The target here is (S)-2-haloacid dehalogenase 4A from Actinomycetes, an enzyme that removes the halogen from small 2-halogenated acids; the chain shown may be only one domain of it. The binder is a nanobody of 113 residues. The structures are models, and each outcome is a computed change in binding, not a measured one.

Target sequence: MLCVFDINETLLDLAPLDDVFGSAEARRAWFAQVIHTALTITATGGYRDFAAIAGAAADEDVRPKVGPVLRGLPAHPDVPGGLTRLREAGFTLVALGNSPLATIEAQMSNSGLRDHFTAVFSAEQAGALKPAAAPYRTVLGAYPGQDAIMIAAHGWDIAGAAAAGLRTAFVERPGQRQLPGGPTADFSAPDIEVLATKLIEAGTAR

The site combines several kinds of surface. Helices supply L101, Q125, A126, A134, R137, T138, G141 and A142; strands supply A119, V120 and F121; a loop adds Y143 and P144. Much of this is small or greasy, with a positive charge at R137, an amide side chain at Q125, and backbone groups open to hydrogen bonding at several points.

Starting binder sequence: QVQLQESGGGLVQPGGSLRLSCAASGTNIKYKVLGWYRQAPGKERELVASILNPRIINYAESVEGRFTISRDNVKNTLYLQMNSLKPEDTAMYYCRDYASDSWGQGTQVTVSS

Predicted structure:
Amino acid sequence: MLCVFDINETLLDLAPLDDVFGSAEARRAWFAQVIHTALTITATGGYRDFAAIAGAAADEDVRPKVGPVLRGLPAHPDVPGGLTRLREAGFTLVALGNSPLATIEAQMSNSGLRDHFTAVFSAEQAGALKPAAAPYRTVLGAYPGQDAIMIAAHGWDIAGAAAAGLRTAFVERPGQRQLPGGPTADFSAPDIEVLATKLIEAGTAR
Amino acid sequence: QVQLQESGGGLVQPGGSLRLSCAASGTNIKYKVLGWYRQAPGKERELVASILNPRIINYAESVEGRFTISRDNVKNTLYLQMNSLKPEDTAMYYCRDYASDSWGQGTQVTVSS
Repeated sequence: MLCVFDINETLLDLAPLDDVFGSAEARRAWFAQVIHTALTITATGGYRDFAAIAGAAADEDVRPKVGPVLRGLPAHPDVPGGLTRLREAGFTLVALGNSPLATIEAQMSNSGLRDHFTAVFSAEQAGALKPAAAPYRTVLGAYPGQDAIMIAAHGWDIAGAAAAGLRTAFVERPGQRQLPGGPTADFSAPDIEVLATKLIEAGTAR
Repeated sequence: QVQLQESGGGLVQPGGSLRLSCAASGTNIKYKVLGWYRQAPGKERELVASILNPRIINYAESVEGRFTISRDNVKNTLYLQMNSLKPEDTAMYYCRDYASDSWGQGTQVTVSS
């Protein structure tokens, strides 16, 4: 089984950006605006570099700090152990994010997570941001014939993956909820370690 | 808008070789996942090979060791080198860009004694 991981917030803790924006509330508002803008561009059939959106949503005085902090975000404490358990159980792990590929590679290297992943993918490579189908189809093309599950802390990513034919797992990161009236994920868990247990049990029952 | 055009098909004897080409326009294939599919008469379209990069390549079991997928990023072209061809390889061959879900019109390969 192929596990496809979202990155920001799902694997990586955004809290270090709180100091860049002056508070957790300001950082959440910034990230919500980034996501809203990305979804709007995508829904209207367009494409814009996700790093450009993130920069445009930040005031000029903090903008230069966003990139470096974003590239250095730490993994949540549950992530390394959960990924190790999935890999040792025979799951293939890949990452799929909206950030540019170079940003994702830096994030995976700097967080120490890179060696868990067979490949990292960016929506940049597909020419469309998640939740458009193209990013998910790109991953499925690289791993044909495998059952795939998208693992994400964002309801819009769960919805996009389900629409593209992936199974879904929602990670209940603080402040995140599945979309009201949207598809319910096939699995949910409070963190990656608990999710790994659920996926291993379900995978052994196949 | 992505456009894909296959060429290089034809009639060959068993044991022969062909090289298929898929010229792409409207997209830069350098970082894309691309694939070759085939459809024999009366059968479902099936994956032959897919490529992300030289380390991540997939082949159908029936063609592994005989076929080689590759790309030329300068010519923006995907290739399928087909060696040791068998009558079972007779099909219409299509290239696909996964991201856009675009397909070419196909090129016929016929392996006949």

Binder residues are numbered straight along the chain, not by an antibody scheme. In the starting model, CDR1 places V33 against the target's T138, G141 and A142. In CDR2, the side chains of S50 and N58 hydrogen-bond to the backbones of G141 and A142, N58 also touches P144, and L52 lies against F121. In CDR3, Y98 covers G141, A99 sits on A126, and D101 meets R137; the backbones of Y98 and A99 also hydrogen-bond to R137. L47, from the framework, rests on P144. This is the first working design. Each mutant below is compared with the working design of the moment, and replaces it only if predicted to bind better.

Is the mutant carrying I56L in CDR2 and Y98F in CDR3 a stronger or weaker binder than the working design?
Result: Weaker, by prediction, so both swaps are left out. I56 makes only light contact with the target's T118, A119, A142 and Y143, while L56 settles on Y143 alone. F98 loses the tyrosine's hydroxyl but keeps the cover over G141 and the backbone bond to R137. The narrower reach of L56 may contribute, but the pair can't be separated.

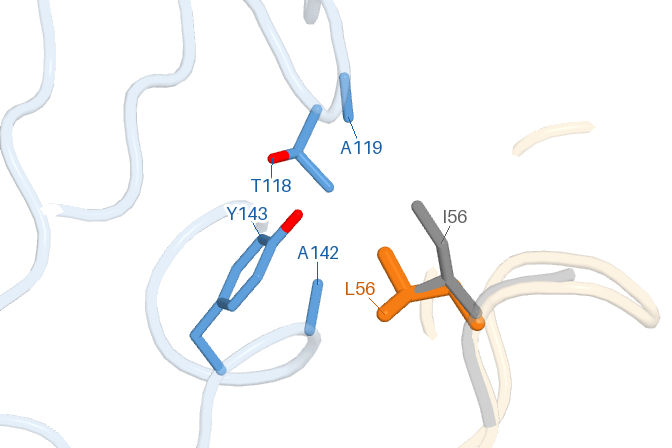
Close-up of I56L, with the old side chain in gray, the new one in orange and the target's T118, A119, A142 and Y143 in blue. The close-ups each come from a single predicted structure, whose polar contacts are dashed; the description keeps to bonds found in a majority of the models.

Does the D101E mutant, changed in CDR3, bind the target less well than the working design?
Result: Yes, far less well in the prediction, and D101 stays. D101 sits against the target's R137. E101 keeps the negative charge, still touches R137, and even forms a salt bridge with it in the model. The contacts therefore don't explain the drop. Glutamate's extra length is the obvious difference, and it may cost something elsewhere in the fit.

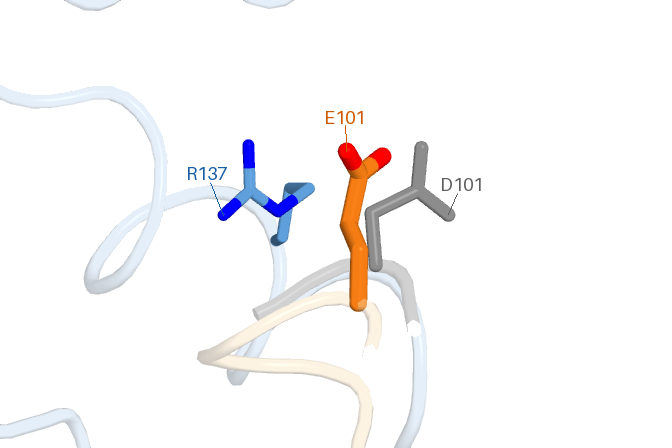
Close-up of D101E beside the target's R137.

Is it correct to say that the Y31Q mutant, changed in CDR1, outperforms the working design in binding the target?
Result: Correct; it is predicted to bind better, and Q31 joins the working design. Y31 only grazes the target's Q125. Q31 makes fuller contact there, and its backbone hydrogen-bonds to Q125. Since this swap is made alone, the gain belongs to it. A likely reason is that the smaller, polar side chain suits a polar neighbor better than a large ring does.

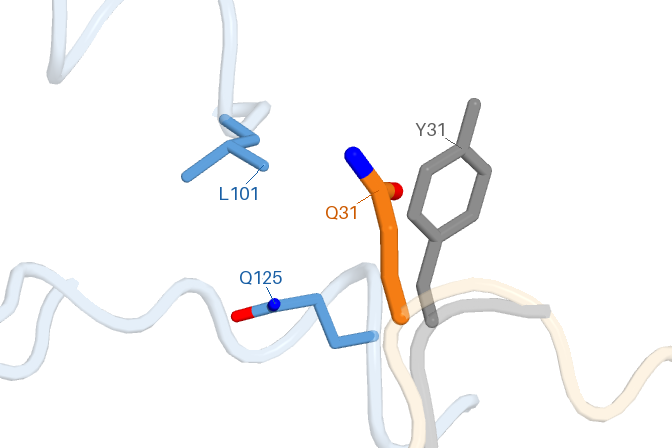
Close-up of Y31Q near the target's L101 and Q125.

Should S50R in CDR2 together with Y98K in CDR3 be considered a gain-of-binding mutant?
Result: No, it is predicted to lose a great deal of binding, and neither swap is kept. S50 gives a side-chain hydrogen bond to the backbone of the target's G141, and Y98 covers the same glycine. With both replaced, the model finds no placement it can trust, so the new contacts can't be read. One plausible problem is charge: K98 brings a positive group towards R137, which is positive too.

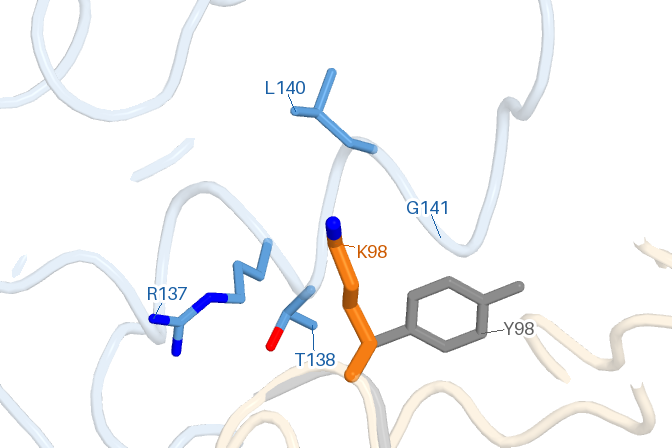
Close-up of Y98K, laid onto the earlier design's pose, with the target's R137, T138, L140 and G141.

Is this binder a worse binder after I56F in CDR2 and D101E in CDR3 than the working design is?
Result: Yes, far worse as predicted, and the working design is unchanged. I56 rests on the target's A142, and D101 on R137. The mutant has no dependable pose to compare. D101E already does badly alone, before Y31Q comes in, so it may account for much of the loss here. What F56 does by itself stays unknown.

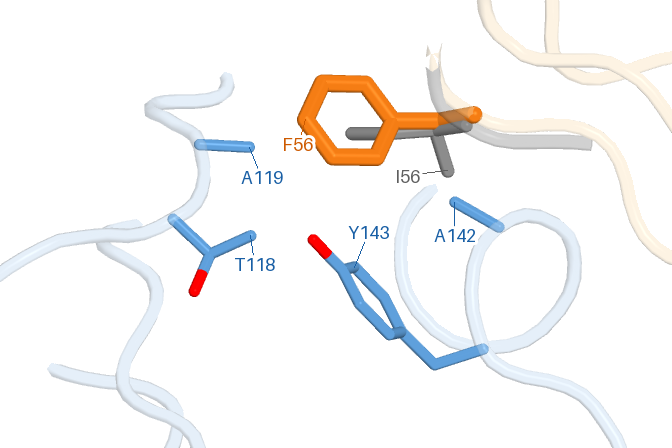
Close-up of I56F, laid onto the earlier design's pose, with the target's T118, A119, A142 and Y143.

I'm tempted to drop the mutant with V33F in CDR1 and Y98D in CDR3 from the panel. Would that mean missing a better binder?
Result: No, drop it; predicted binding falls sharply. V33 is a compact side chain set against the target's T138, G141 and A142, and Y98 lies over G141. Their replacements leave the model unsure how the binder docks. F33 is much larger than valine, so crowding is a reasonable suspicion, though D98 also removes a ring and either swap could be to blame.

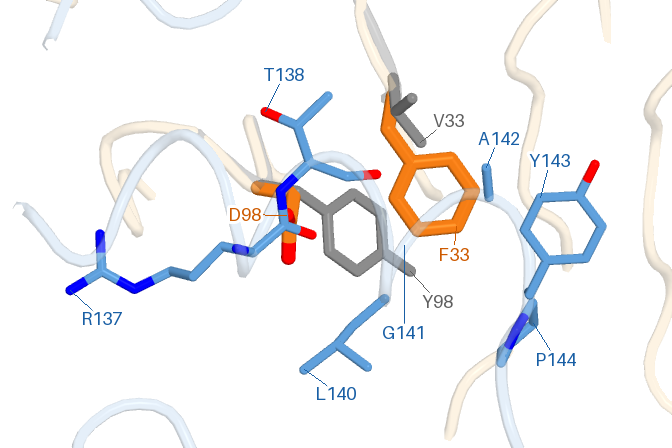
Close-up of V33F and Y98D, laid onto the earlier design's pose, with the target's R137, T138, L140, G141, A142, Y143 and P144.

Is the mutant with S50Y in CDR2 and Y98S in CDR3 a stronger or weaker binder than the working design?
Result: Weaker, and by a wide margin in the prediction; S50 and Y98 remain. Both residues meet the target's G141, S50 through its side-chain hydrogen bond to the backbone and Y98 through its ring. The mutant moves the bulk from one position to the other, and no reliable pose comes out. Perhaps S98 is simply too small to cover the glycine, but the two effects aren't isolated.

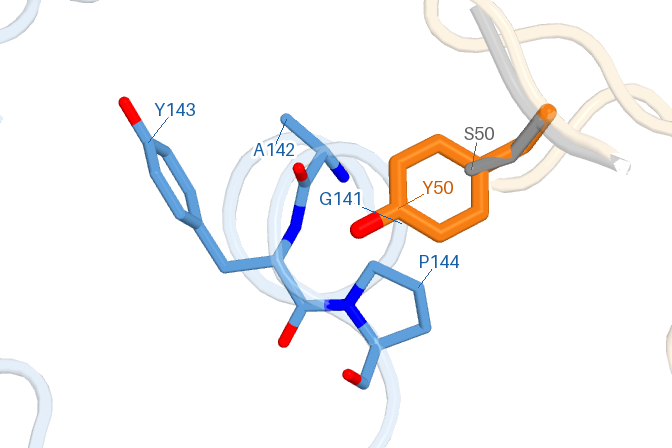
Close-up of S50Y, laid onto the earlier design's pose, with the target's G141, A142, Y143 and P144.

Does the mutant with R55D in CDR2 and Y98F in CDR3 bind the target less well than the working design?
Result: No, it is predicted to bind better, and D55 and F98 both carry forward. Position 55 has no lasting contact with the target before or after. F98 still covers G141, and its backbone now hydrogen-bonds to R137, which may help. Against that, the binder's R96 comes close to R137, like charge near like. The credit belongs to the pair, especially as Y98F also appears in the weaker first mutant.

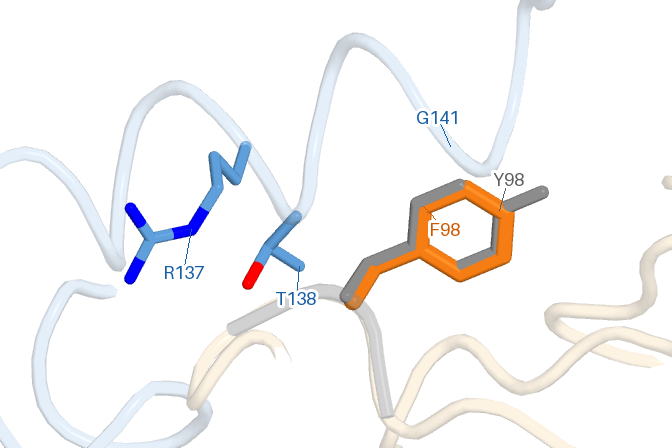
Close-up of Y98F with the target's R137, T138 and G141.

Is it correct to say that the mutant with N58I in CDR2 and F98E in CDR3 outperforms the working design in binding the target?
Result: Incorrect; it is predicted to do far worse, so N58 and F98 stay. N58 uses its side chain to hydrogen-bond to the backbone of the target's A142 and also touches P144. F98 covers G141, with its backbone bonded to R137. The altered interface can't be modelled with confidence. Isoleucine has no polar group to replace the asparagine's bond, a likely part of the loss, though E98 changes just as much.

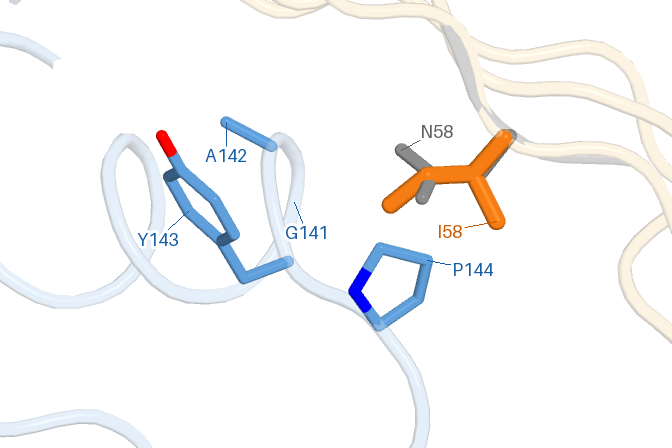
Close-up of N58I, laid onto the earlier design's pose, with the target's G141, A142, Y143 and P144.

Should N28S, in CDR1, be considered a gain-of-binding mutant?
Result: No, predicted binding is about the same, and the working design keeps N28. Neither the asparagine nor the serine has a steady contact with the target. Trading one small polar side chain for another, away from the interface, would be expected to matter little.

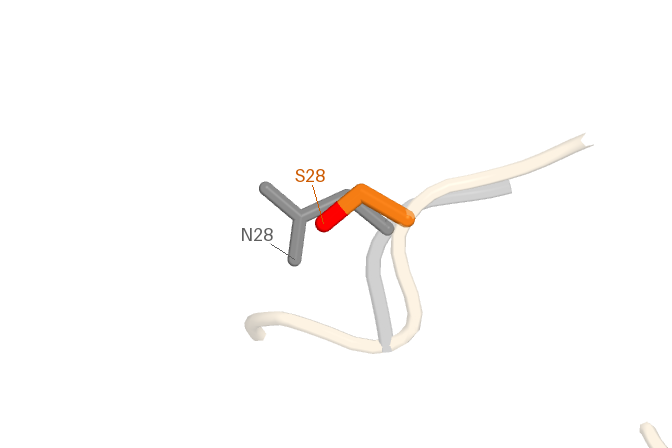
Close-up of N28S, where no target residue is close enough to be drawn.

Is this binder a worse binder after N28S and K30R, both in CDR1, than the working design is?
Result: No, it is predicted to bind about the same, and neither swap is adopted. S28 and R30 are as free of steady target contacts as the residues they replace. K30R also keeps the positive charge, so there is little here for the target to notice.

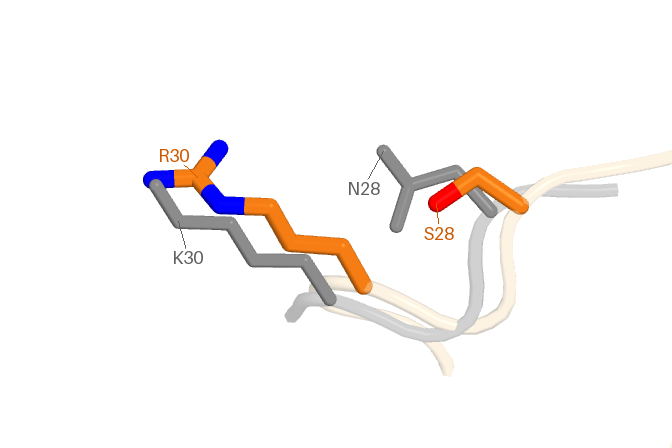
Close-up of N28S and K30R, where no target residue is close enough to be drawn.

I'm tempted to drop the mutant with Q31T in CDR1 and S50L in CDR2 from the panel. Would that mean missing a better binder?
Result: No, drop it; the prediction is far worse. Q31 holds the target's Q125 through a backbone hydrogen bond, and S50 holds the backbone of G141 through its side chain. Once both change, the model offers no pose worth reading. Leucine can't make the serine's hydrogen bond, which probably hurts, but the share due to T31 is unknown.

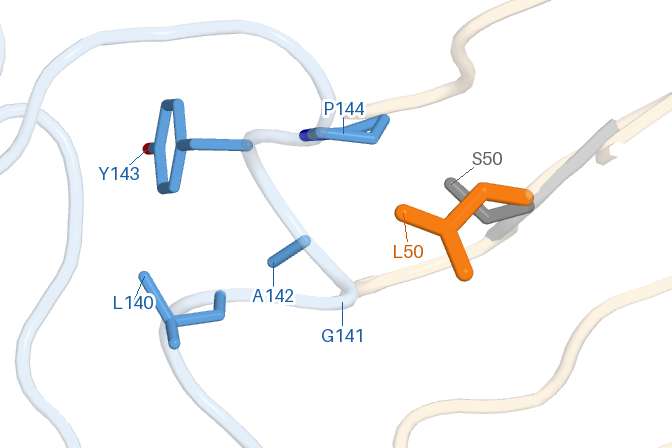
Close-up of S50L, laid onto the earlier design's pose, with the target's L140, G141, A142, Y143 and P144.

Is the mutant with L52Y and I56L, both in CDR2, a stronger or weaker binder than the working design?
Result: Stronger, by prediction, and Y52 and L56 join the working design. L52 touches only the target's F121. Y52 keeps that contact, adds Q125, and hydrogen-bonds through its side chain to Q125 and to the backbone of V120. L56 gives up A142 but stays on Y143, and R96 no longer sits close to R137. Tyrosine's mix of ring and hydroxyl probably suits this mixed patch, although the swaps are tested together.

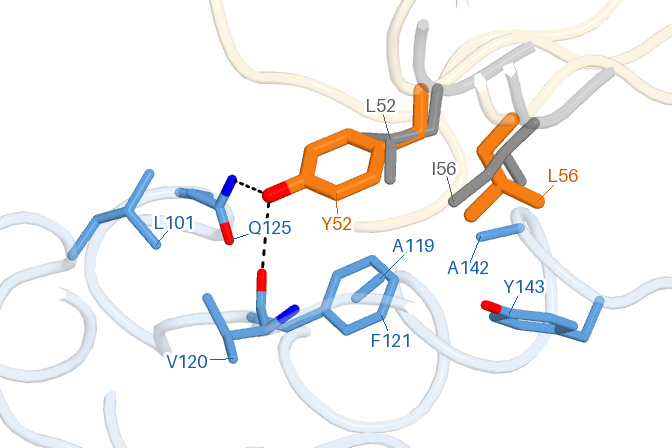
Close-up of L52Y and I56L with the target's L101, A119, V120, F121, Q125, A142 and Y143.

Does the mutant with L56G in CDR2 and A99Y in CDR3 bind the target less well than the working design?
Result: Yes, far less well as predicted, and L56 and A99 stay. L56 rests on the target's Y143. A99 is a small residue against A126, with its backbone hydrogen-bonded to R137. The mutant's pose is too uncertain to show what replaces these contacts. A large ring at 99 may not fit where a methyl group did, while G56 has no side chain to offer Y143; either could matter.

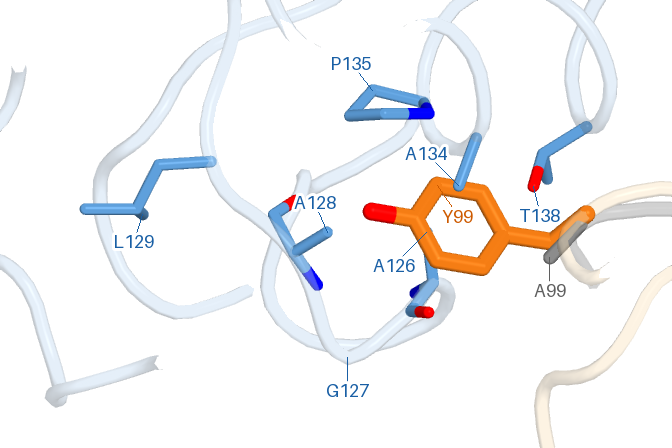
Close-up of A99Y, laid onto the earlier design's pose, with the target's A126, G127, A128, L129, A134, P135 and T138.

Is it correct to say that the mutant with Y52R in CDR2 and S100I in CDR3 outperforms the working design in binding the target?
Result: Incorrect; it is predicted to fall far behind. Y52 brings its contacts with the target's F121 and Q125 and its hydrogen bonds to Q125 and the V120 backbone. S100 makes only slight contact with R137. No trustworthy pose emerges for the mutant. Arginine gives up the aromatic ring that lies on F121, a likely cost, but I100 can't be cleared of blame.

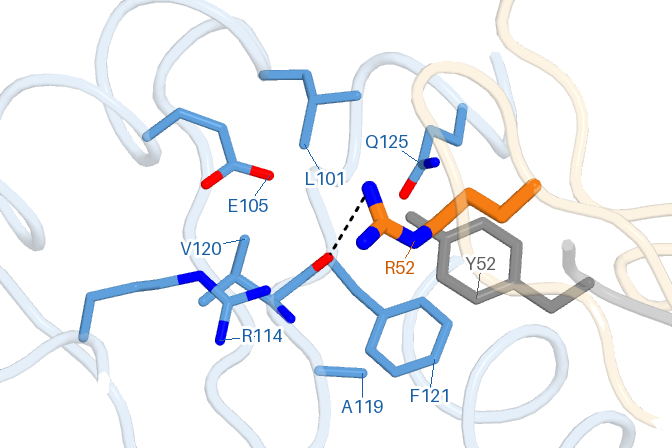
Close-up of Y52R with the target's L101, E105, R114, A119, V120, F121 and Q125.

Should N58L in CDR2 together with A99V in CDR3 be considered a gain-of-binding mutant?
Result: No, it is predicted to lose binding heavily, and the working design stands. N58 has its side-chain hydrogen bond to the backbone of the target's A142 and its contact with P144; A99 has A126 and the backbone bond to R137. The model can't place the altered interface firmly. As with isoleucine, leucine at 58 can't hydrogen-bond through its side chain, which fits the loss without proving the cause.

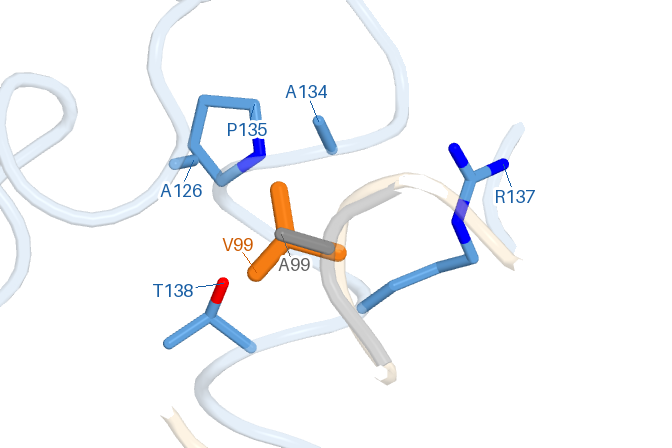
Close-up of A99V, laid onto the earlier design's pose, with the target's A126, A134, P135, R137 and T138.

Is this binder a worse binder after F98L, in CDR3, than the working design is?
Result: Yes, far worse in the prediction, and F98 remains. This swap is made alone, so the loss is its own. L98 still touches the target's G141, but the backbone hydrogen bond to R137 disappears, and the neighboring D101 loses its contact with R137 as well. Greasiness alone seems not to be enough here; the flat aromatic ring appears to matter.

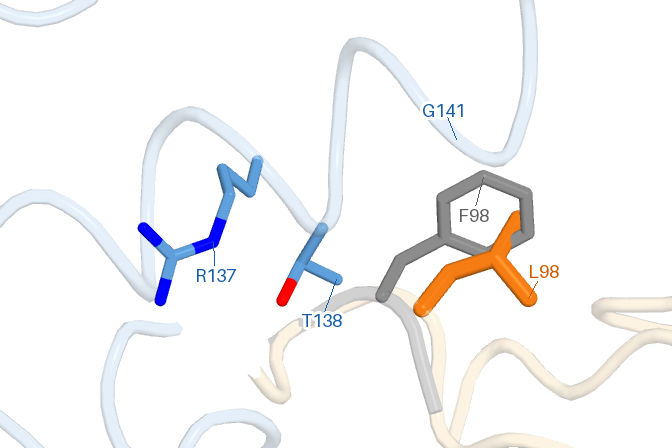
Close-up of F98L with the target's R137, T138 and G141.

I'm tempted to drop the mutant with Y52R in CDR2 and D101P in CDR3 from the panel. Would that mean missing a better binder?
Result: No, drop it; predicted binding is far worse. Y52 serves F121, Q125 and the V120 backbone on the target, and D101 sits against R137. With both gone, the model has no settled pose. Proline carries no charge to answer R137, a probable weakness, but R52 changes a busy position at the same time.

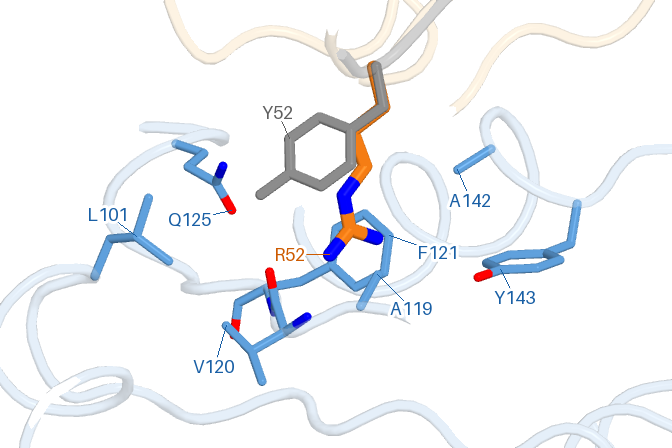
Close-up of Y52R, laid onto the earlier design's pose, with the target's L101, A119, V120, F121, Q125, A142 and Y143.

The best design overall is therefore the one carrying Y31Q, L52Y, R55D, I56L and Y98F. It is predicted to bind far better than the starting nanobody, and its modelled interface is confident.

Final binder sequence: QVQLQESGGGLVQPGGSLRLSCAASGTNIKQKVLGWYRQAPGKERELVASIYNPDLINYAESVEGRFTISRDNVKNTLYLQMNSLKPEDTAMYYCRDFASDSWGQGTQVTVSS

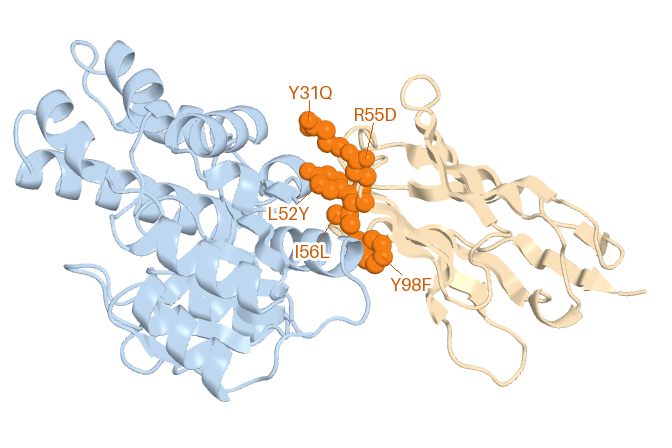
The whole final complex, with the target in pale blue, the binder in pale orange and the side chains that differ from the start as orange spheres.

What does this target want from a binder? The predictions favor polar, modest-sized Q31 beside the target's Q125, and an aromatic residue with a hydroxyl at 52, where Y52 reaches F121, Q125 and the V120 backbone. Y52 arrives together with L56, so its share of the gain is unproven; arginine at 52 fails twice, each time with a partner.

Around G141 and A142, they favor keeping S50 and N58, whose side chains hydrogen-bond to the target's backbone, and compact V33. Every replacement tried at these three positions does far worse, though always beside a second swap. At 56, leucine on Y143 serves the final design, but its own effect is mixed.

In CDR3, an aromatic residue at 98 is the safest reading: leucine fails alone, and charged or small residues fail in pairs. Whether F98 beats Y98 isn't settled. Keep A99 small, since tyrosine and even valine appear in failing pairs, and keep D101 facing R137, since the longer glutamate fails alone despite its matching charge. Avoid spending effort on 28 and 30, which lie off the interface and make little difference in the swaps tried.